# Mutating a nanobody against a YchJ-like domain protein

The target was the YchJ-like middle NTF2-like domain-containing protein from Gammaproteobacteria.

Target sequence: MSGKSVAKTPKQLMRARFSAYTIGGHGQYLMDTWHPAYSRGNTANSLSLKTHDWRSLQILRAGQDGNKGGVEFVADFVDNQGVLQRHHEMSYFERHKGRWYYTDGRVDIRPIEQAKDAG

Starting nanobody, numbered sequentially rather than by an antibody scheme: QVQLVESGGGLVQAGGSLRLSCAASGRTSSIFIMGWFRQAPGKERDIVAAIYTPNGATYYADSVKGRFTISRDNAKNTVYLQMNSLKPEDTAVYYCNAGPFGQFRVSDEDSWGQGTQVTVSS

Backbone model:
């Protein structure tokens, strides 16, 4: 519904894709902005499922060098057992014909150890 | 680095059932989607079913809906595919894939298991 149809930077694209995951129902946008060499086997229907209860997003670093880009971020979500988890990712991006595409990422996910076990 | 090992394939007559298993080991804390793909001779690997770890949501290809059920044993990091009412067109090598976020890593050969053959005779 946004007035923008094309992200101009890796950071902007990452934020838009994160929003698409958070809202659900936007799997076609996710497929359209994912480089086809990395996305095969995934489908717009499967990517439209809302799978995470995302609570926060913090971009740590973002940048580009020519037609390659990177965004490092942390995002917190509550899993289906009520445990707060921290998703830490270094995402990679490529620009082709003036459009940015997500390619792949390195991910580490850990429970946030804000202790509740004293209660 | 995640290692995936499939098992449970075999030869079965049409109408029969099989249950496939995919056991994950290694850095399994980064797995947030697991799923089954299949590859018939001369074809690419196509998605069959997926399960998302955070909320247990599932996805099925239209060709298997109502006949196949994907499930996960969180304690064992193992995903199962119960295949009922099997048809000769289900004949393929079945592969497991696992990925972070909600995305399969299909271009990385190390993100796949070795596969398990399912053959359905008429």
């Amino acid at each position: 519904m946004s007035g923008k149809s094309v992200a101009k930077t890796p950071k902007q694209l990452m934020r838009a894709r994160f929003s698409a995951y958070t809202i659900g129902g936007h799997g076609q946008y996710l497929m359209d902005t994912w480089h086809p060499a990395y996305s095969r086997g995934n489908t717009a229907n499967s990517l439209s499922l809302k799978t995470h209860d995302w609570r926060s997003l913090q971009i740590l670093r973002a940048g580009q060098d020519g037609n390659k880009g990177g965004v490092e971020f942390v995002a917190d979500f509550v899993d289906n057992q009520g445990v707060l988890q921290r998703h830490h990712e270094m995402s990679y991006f490529e620009r082709h014909k003036g459009r940015w595409y997500y390619t792949d990422g390195r991910v580490d996910i850990r429970p946030i150890e804000q202790a509740k076990d004293a209660g | 680095q995640v290692q995936l090992v499939e098992s449970g394939g075999g030869l079965v007559q049409a109408g029969g059932s099989l249950r496939l298993s995919c056991a994950a080991s290694g850095r399994t804390s980064s797995i947030f989607i697991m799923g089954w793909f299949r590859q018939a001779p001369g074809k690419e690997r196509d998605i069959v079913a997926a399960i998302y770890t955070p909320n247990g949501a599932t996805y099925y290809a239209d060709s298997v809906k109502g006949r196949f059920t994907i499930s996960r044993d969180n304690a064992k990091n193992t995903v199962y595919l119960q295949m009922n009412s099997l048809k000769p067109e289900d004949t393929a090598v079945y592969y497991c894939n696992a990925g972070p976020f909600g995305q399969f890593r299909v271009s990385d050969e190390d993100s796949w298991g070795q596969g398990t053959q399912v053959t359905v005779s008429s």

All structures and binding effects here are computed predictions, not experimental findings.

## Trial 1: T53S + G102W + F104Y + V106P

Following T53S + G102W + F104Y + V106P, the complex was predicted to be more stable, and this variant became the template. The starting nanobody had no reliable placement, but this one docked. In CDR3, Trp102 lay against target Ser46, Leu49 and Thr51 and hydrogen-bonded to the Ser46 backbone. Tyr104 made a backbone hydrogen bond to target Asn42, and Pro106 rested on target Tyr38 and Asp104. CDR2's Ser53 only grazed target Asn80. A larger, stiffer CDR3 may have helped, though no mutation could be credited individually.

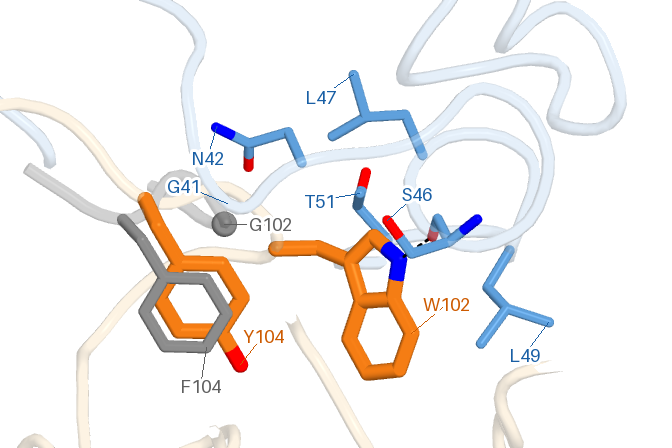
G102W and F104Y near target Asn42, Ser46, Leu49 and Thr51, with old side chains in gray, new ones in orange and target residues in blue. Here and below, any dashes link polar atoms that lie close in one sampled model; some don't hold up in repeat predictions, and the text doesn't count them.

## Trial 2: S29N

For the S29N variant, the predicted verdict was an equivalent binder, so the template stayed. Ser29 in CDR1 had no lasting contact, and asparagine merely brushed target Ile109. Binder Pro54 gained a backbone hydrogen bond to target Asn80, without evident benefit.

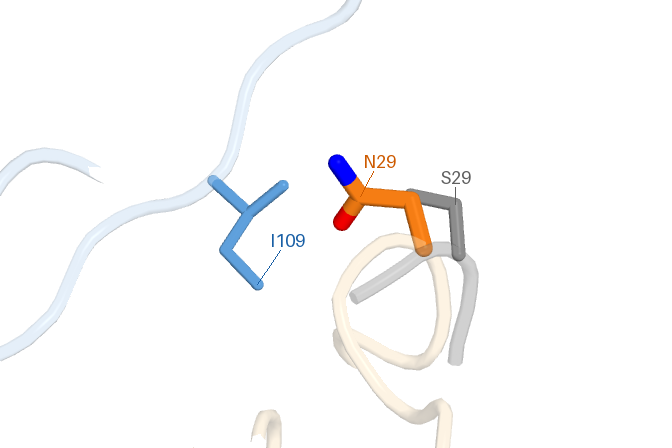
S29N beside target Ile109, with the old binder laid onto the new pose.

## Trial 3: F32M + S107G

F32M + S107G hurt predicted binding and was dropped. Phe32 in CDR1 had sat against target His52, Phe77 and Asp79, while Ser107 in CDR3 had hydrogen-bonded to target Asp104. The variant could not be placed reliably. Losing the ring, losing the hydroxyl or loosening the loop could each have contributed.

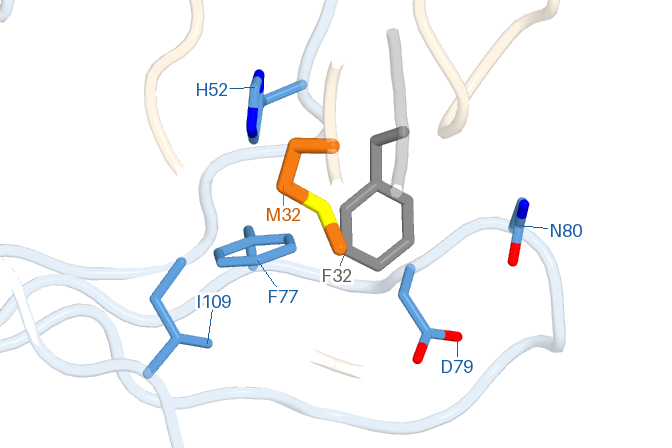
F32M with target His52, Phe77 and Asp79.

## Trial 4: F32L

With F32L in place, the binder appeared to underperform the template in the model. Leucine kept target Phe77 but lost His52 and Asp79, suggesting that its shorter, branched side chain covered this patch less well. Binder Phe37, Glu44 and Phe101 also lost contacts with target Gly41, Arg40 and Tyr21, respectively. Phe32 was retained.

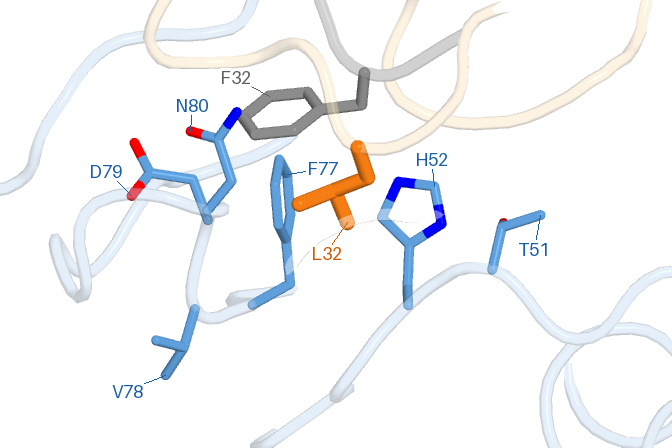
F32L among target His52, Phe77 and Asp79.

## Trial 5: Q103M

With Q103M, the binder was predicted to grip the target more tightly, making it the new template. Gln103 in CDR3 had touched target Tyr21 and Trp34 and hydrogen-bonded to Tyr21, whereas methionine found no consistent partner. The local contacts therefore did not explain the gain. CDR2 rearranged, however: binder Tyr52 left target His52 for Leu49, and Pro54 settled against target His52 and Phe77.

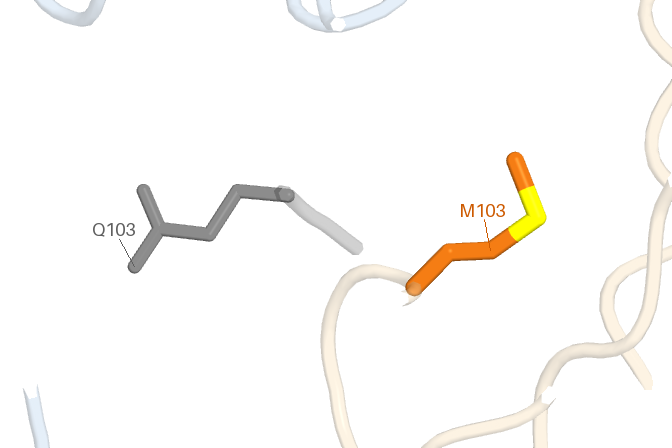
Q103M, with the old binder laid onto the new pose and no target residue close enough to draw.

## Trial 6: I33V + F101L

Relative to the template, I33V + F101L probably bound better, according to the prediction, and both mutations were kept. Neither isoleucine nor valine at CDR1 position 33 touched the target consistently. In CDR3, Leu101 preserved phenylalanine's packing against target Tyr21 and Trp54 but gave up His52 and His87. Binder Asn55, Ala57 and Pro100 lost contacts too, so the interface offered no obvious explanation.

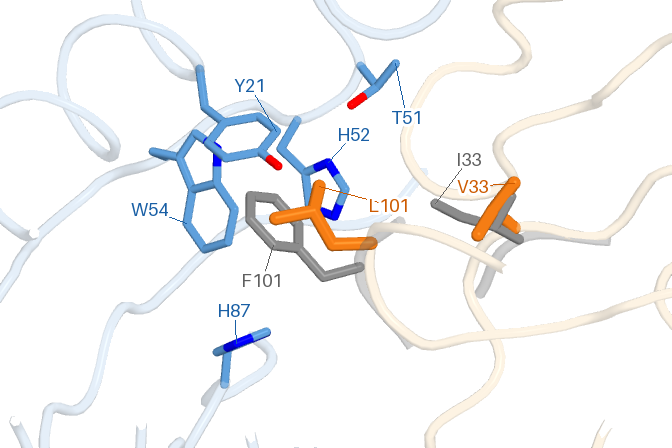
F101L and I33V, with target Tyr21, His52, Trp54 and His87.

## Trial 7: N55P + L101G + R105S + P106G

Following N55P + L101G + R105S + P106G, the modelled complex was far less stable, and the set was discarded. Asn55 in CDR2 had touched target Thr51 and hydrogen-bonded to the Lys50 backbone. In CDR3, Leu101 had met target Tyr21 and Trp54, Arg105 had formed a salt bridge with target Asp104, and Pro106 had covered target Tyr38. Stripping away polar partners and nonpolar bulk together plausibly explained why no dependable pose remained.

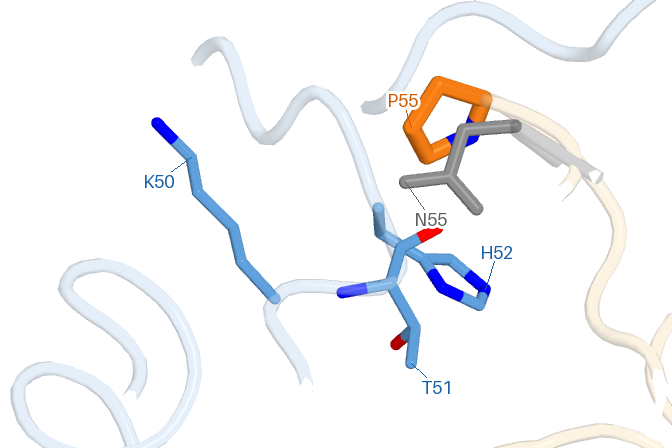
N55P beside target Lys50, Thr51 and His52.

## Trial 8: M103R

The computed verdict on M103R was an impaired binder, and methionine stayed. Unlike Met103, arginine engaged the target, lying against Trp34 and Tyr102, hydrogen-bonding to the latter and forming a salt bridge with Glu89. Meanwhile, binder Trp102 lost target Trp34, a partner it had acquired since first docking. Leu101 lost target Tyr21, and Ser30 lost target Ile109. The new interactions may have come at the expense of more useful packing.

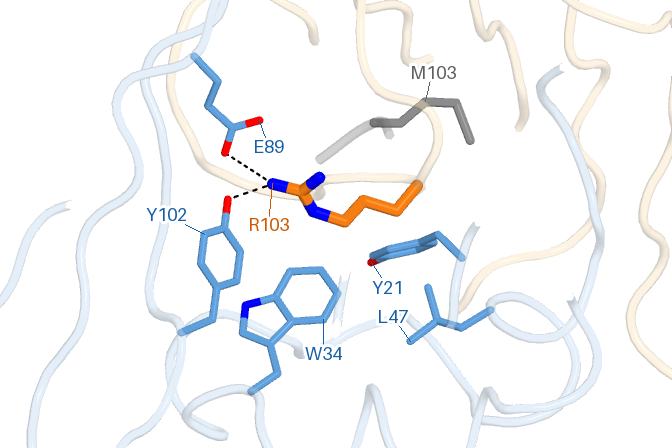
M103R near target Trp34, Glu89 and Tyr102, with the old binder laid onto the new pose.

## Trial 9: Y59V + P100F

Y59V + P100F badly hurt predicted binding and was not kept. Tyr59 in CDR2 had hydrogen-bonded to target Thr43 and leaned on the helical residues Asn45 and Ser46, while Pro100 in CDR3 had touched target Val107. No trustworthy pose emerged. Valine lacks tyrosine's reach and hydroxyl, and phenylalanine lacks proline's backbone constraint, so either could have been responsible.

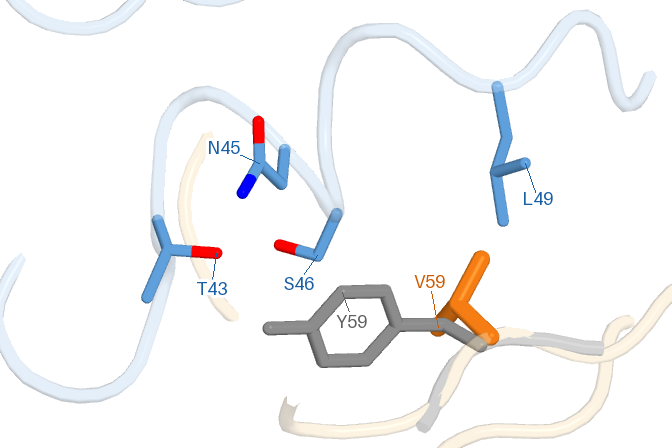
Y59V near target Thr43, Asn45 and Ser46, with the variant laid onto the earlier design's pose.

## Trial 10: Y52N

With Y52N in place, the binder was predicted to fall far short of the template, which was retained. The Tyr52 ring in CDR2 had rested against Leu49 and Thr51 in a target loop. With asparagine, the model could no longer place the binder with any certainty. A small polar amide was probably a poor substitute for that broad packing surface.

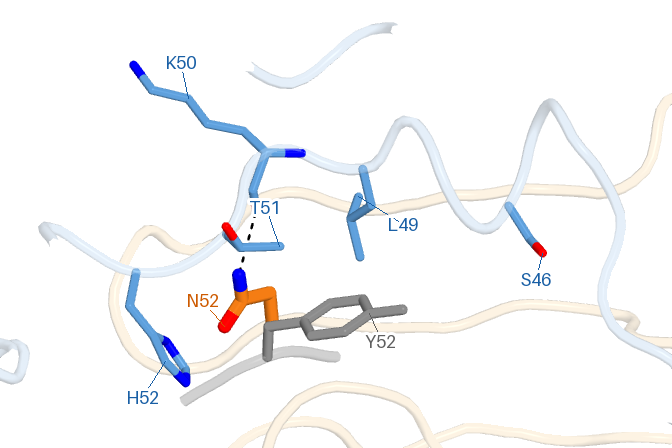
Y52N beside target Leu49, Lys50 and Thr51.

## Trial 11: P54G

With P54G, the binder appeared in the model to bind about as tightly, leaving the template unchanged. Glycine surrendered proline's contacts with target His52 and Phe77 but kept the backbone hydrogen bond to Asn80. Its CDR2 neighbors Ser53 and Asn55 gained backbone-to-backbone bonds with target Asn80 and Thr51, which may have offset the lost packing.

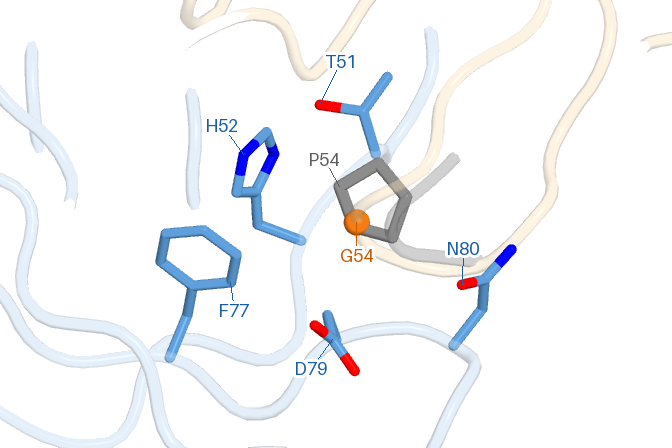
P54G with target His52, Phe77 and Asn80.

## Trial 12: Y52F + Y104W

Relative to the template, Y52F + Y104W was expected to bind worse, and it was set aside. Phe52 kept tyrosine's contacts with target Leu49 and Thr51. Where Tyr104 had lain against target Arg40, tryptophan met Gly41 and Asn42, with a backbone hydrogen bond to the latter. The pose shifted, and binder Ser30 lost its hold on target Ile109. That shift may have been costly, but neither mutation could be singled out.

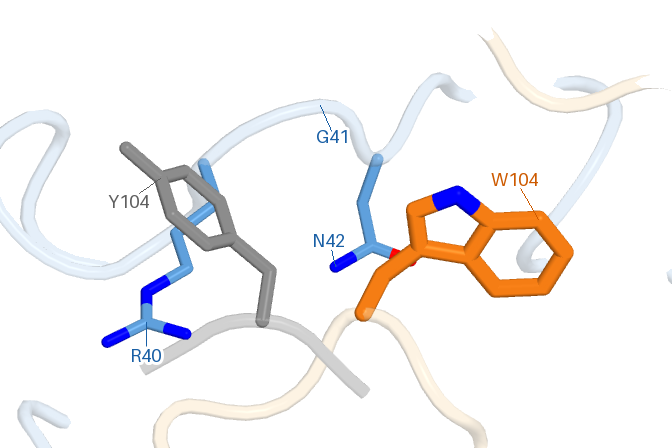
Y104W beside target Arg40, Gly41 and Asn42.

## Trial 13: W102G + Y104L

Following W102G + Y104L, the computed complex was less stable, so the template stood. Binder Trp102 had nestled against target Trp34 and Tyr102, whereas glycine only skimmed target Glu89, Tyr102 and Val107. As the pose moved, position 104 left target Arg40 for Tyr21 and Trp54, and binder Leu101 lost Tyr21. Leucine apparently could not make up for removing both aromatic side chains.

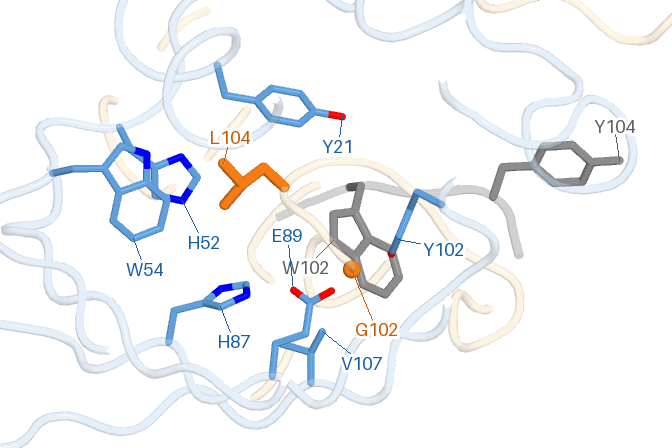
Y104L and W102G near target Tyr21, Trp54, Glu89 and Tyr102, with the old binder laid onto the new pose.

## Trial 14: Y52R + W102H

For Y52R + W102H, the predicted verdict was a severely impaired binder, and neither mutation was kept. Tyr52 had covered target Leu49 and Thr51, and Trp102 had covered target Trp34 and Tyr102. With a charged chain and a smaller, more polar ring in their places, no convincing pose was found. This fit a preference for large aromatics at these sites, without separating the two effects.

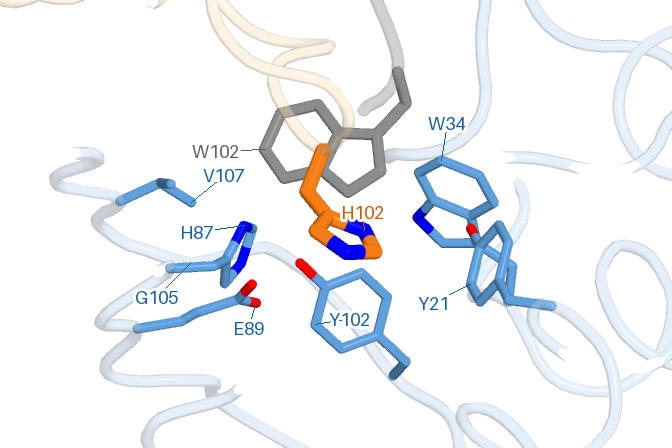
W102H among target Tyr21, Trp34 and Tyr102.

## Trial 15: S29K + S53I + P100I + Y104M

S29K + S53I + P100I + Y104M sharply reduced predicted binding and was rejected. In the template, Ser29 had grazed target Ile109, Ser53 had made a backbone hydrogen bond to target Asn80, and Pro100 and Tyr104 had touched target Val107 and Arg40, respectively. The variant had no reliable placement. As in trial 9, Pro100 had been replaced, but other mutations again obscured its role.

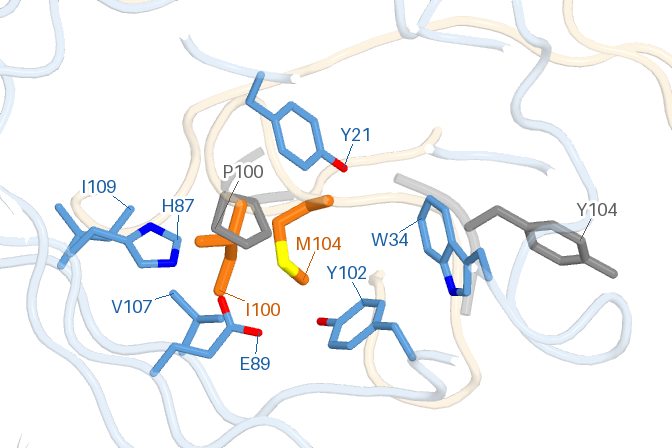
Y104M and P100I with target Trp34, Tyr102 and Val107, the variant laid onto the earlier design's pose.

## Trial 16: F32M + Y104W

With F32M + Y104W in place, the binder was predicted to outbind the template and replaced it. Met32 kept phenylalanine's contacts with target Phe77 and Ile109, losing Gln85. Trp104 retained target Arg40 and added Gly41. Flexible methionine may have suited the nonpolar strand surface while the larger ring covered more of the loop. Each mutation had appeared in an unfavorable pair earlier, suggesting that the accompanying residues mattered.

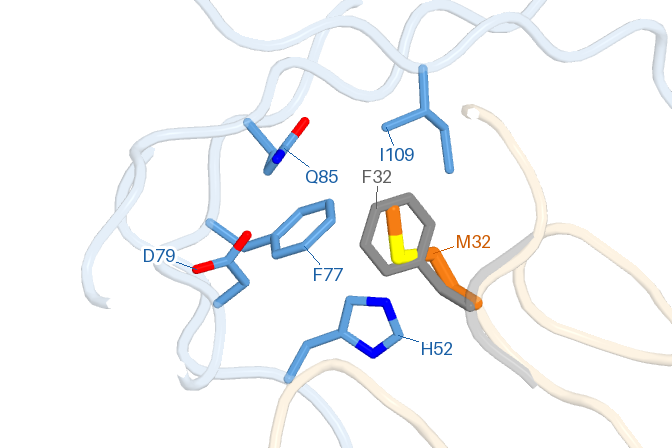
F32M with target Phe77, Gln85 and Ile109.

## Trial 17: M103Y

With M103Y, the binder was predicted to bind far less tightly, so methionine remained. Met103 had by now formed a backbone hydrogen bond to target Asn42. Tyrosine instead lay against target Trp34 and hydrogen-bonded to target Tyr102. As with arginine, binder Leu101 lost target Tyr21 and Ser30 lost target Ile109. Glutamine, arginine and tyrosine all touched Trp34 and all fared worse than methionine, hinting that reaching it from here disturbed the wider fit.

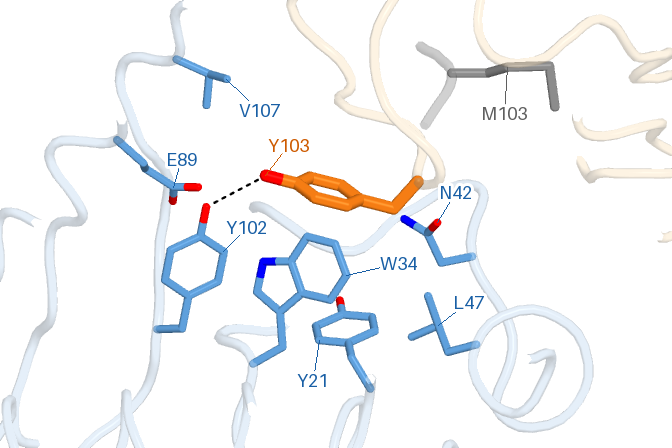
M103Y near target Trp34, Asn42 and Tyr102, with the old binder laid onto the new pose.

## What this target wants from a binder

The best design came from trial 16. It carried F32M + I33V + T53S + F101L + G102W + Q103M + F104W + V106P and was predicted to bind far better than the start, with a confidently modelled interface.

Final sequence: QVQLVESGGGLVQAGGSLRLSCAASGRTSSIMVMGWFRQAPGKERDIVAAIYSPNGATYYADSVKGRFTISRDNAKNTVYLQMNSLKPEDTAVYYCNAGPLWMWRPSDEDSWGQGTQVTVSS

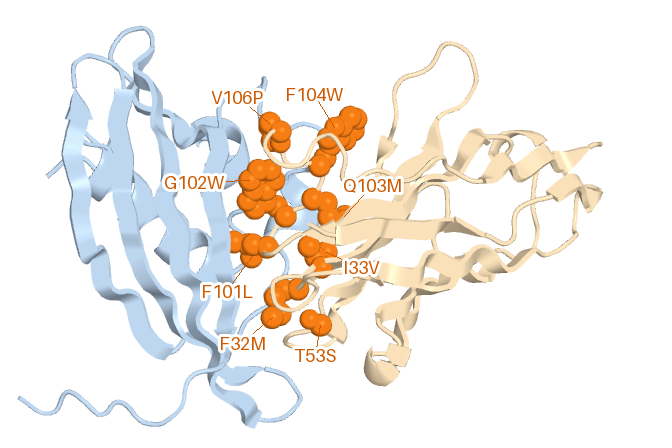
The final complex, with the target in pale blue, the binder in pale orange and side chains that differ from the start as orange spheres.

The predictions favored large aromatics at binder position 52, against target Leu49 and Thr51, and at 102, against target Trp34 and Tyr102. Tyr52 had the clearest support, since replacing it alone with asparagine cost the pose. The favored design also put Trp104 on target Arg40 and Gly41, Leu101 on Tyr21, and Met32 on Phe77 and Ile109, although these arrived in combinations. At 103, methionine was preferred to every more polar alternative tried.

Hydrogen bonds involving backbone atoms complemented this packing, linking binder Ser30 to target Ile109, CDR2 positions 53 to 55 to target Lys50, Thr51 and Asn80, and binder Arg105 and Ser107 to target Gly105 and Asp104. Tyr59, Pro100 and Pro106 added packing and looked worth keeping, though none was tested alone. Position 29 tolerated asparagine, and 54 tolerated glycine.

The predictions argued against small or charged residues at 52, leucine at 32 in the setting tested, and sets of mutations that stripped bulk from CDR3. They also discouraged adding a salt bridge or hydrogen bond from position 103 when it came at the cost of established packing.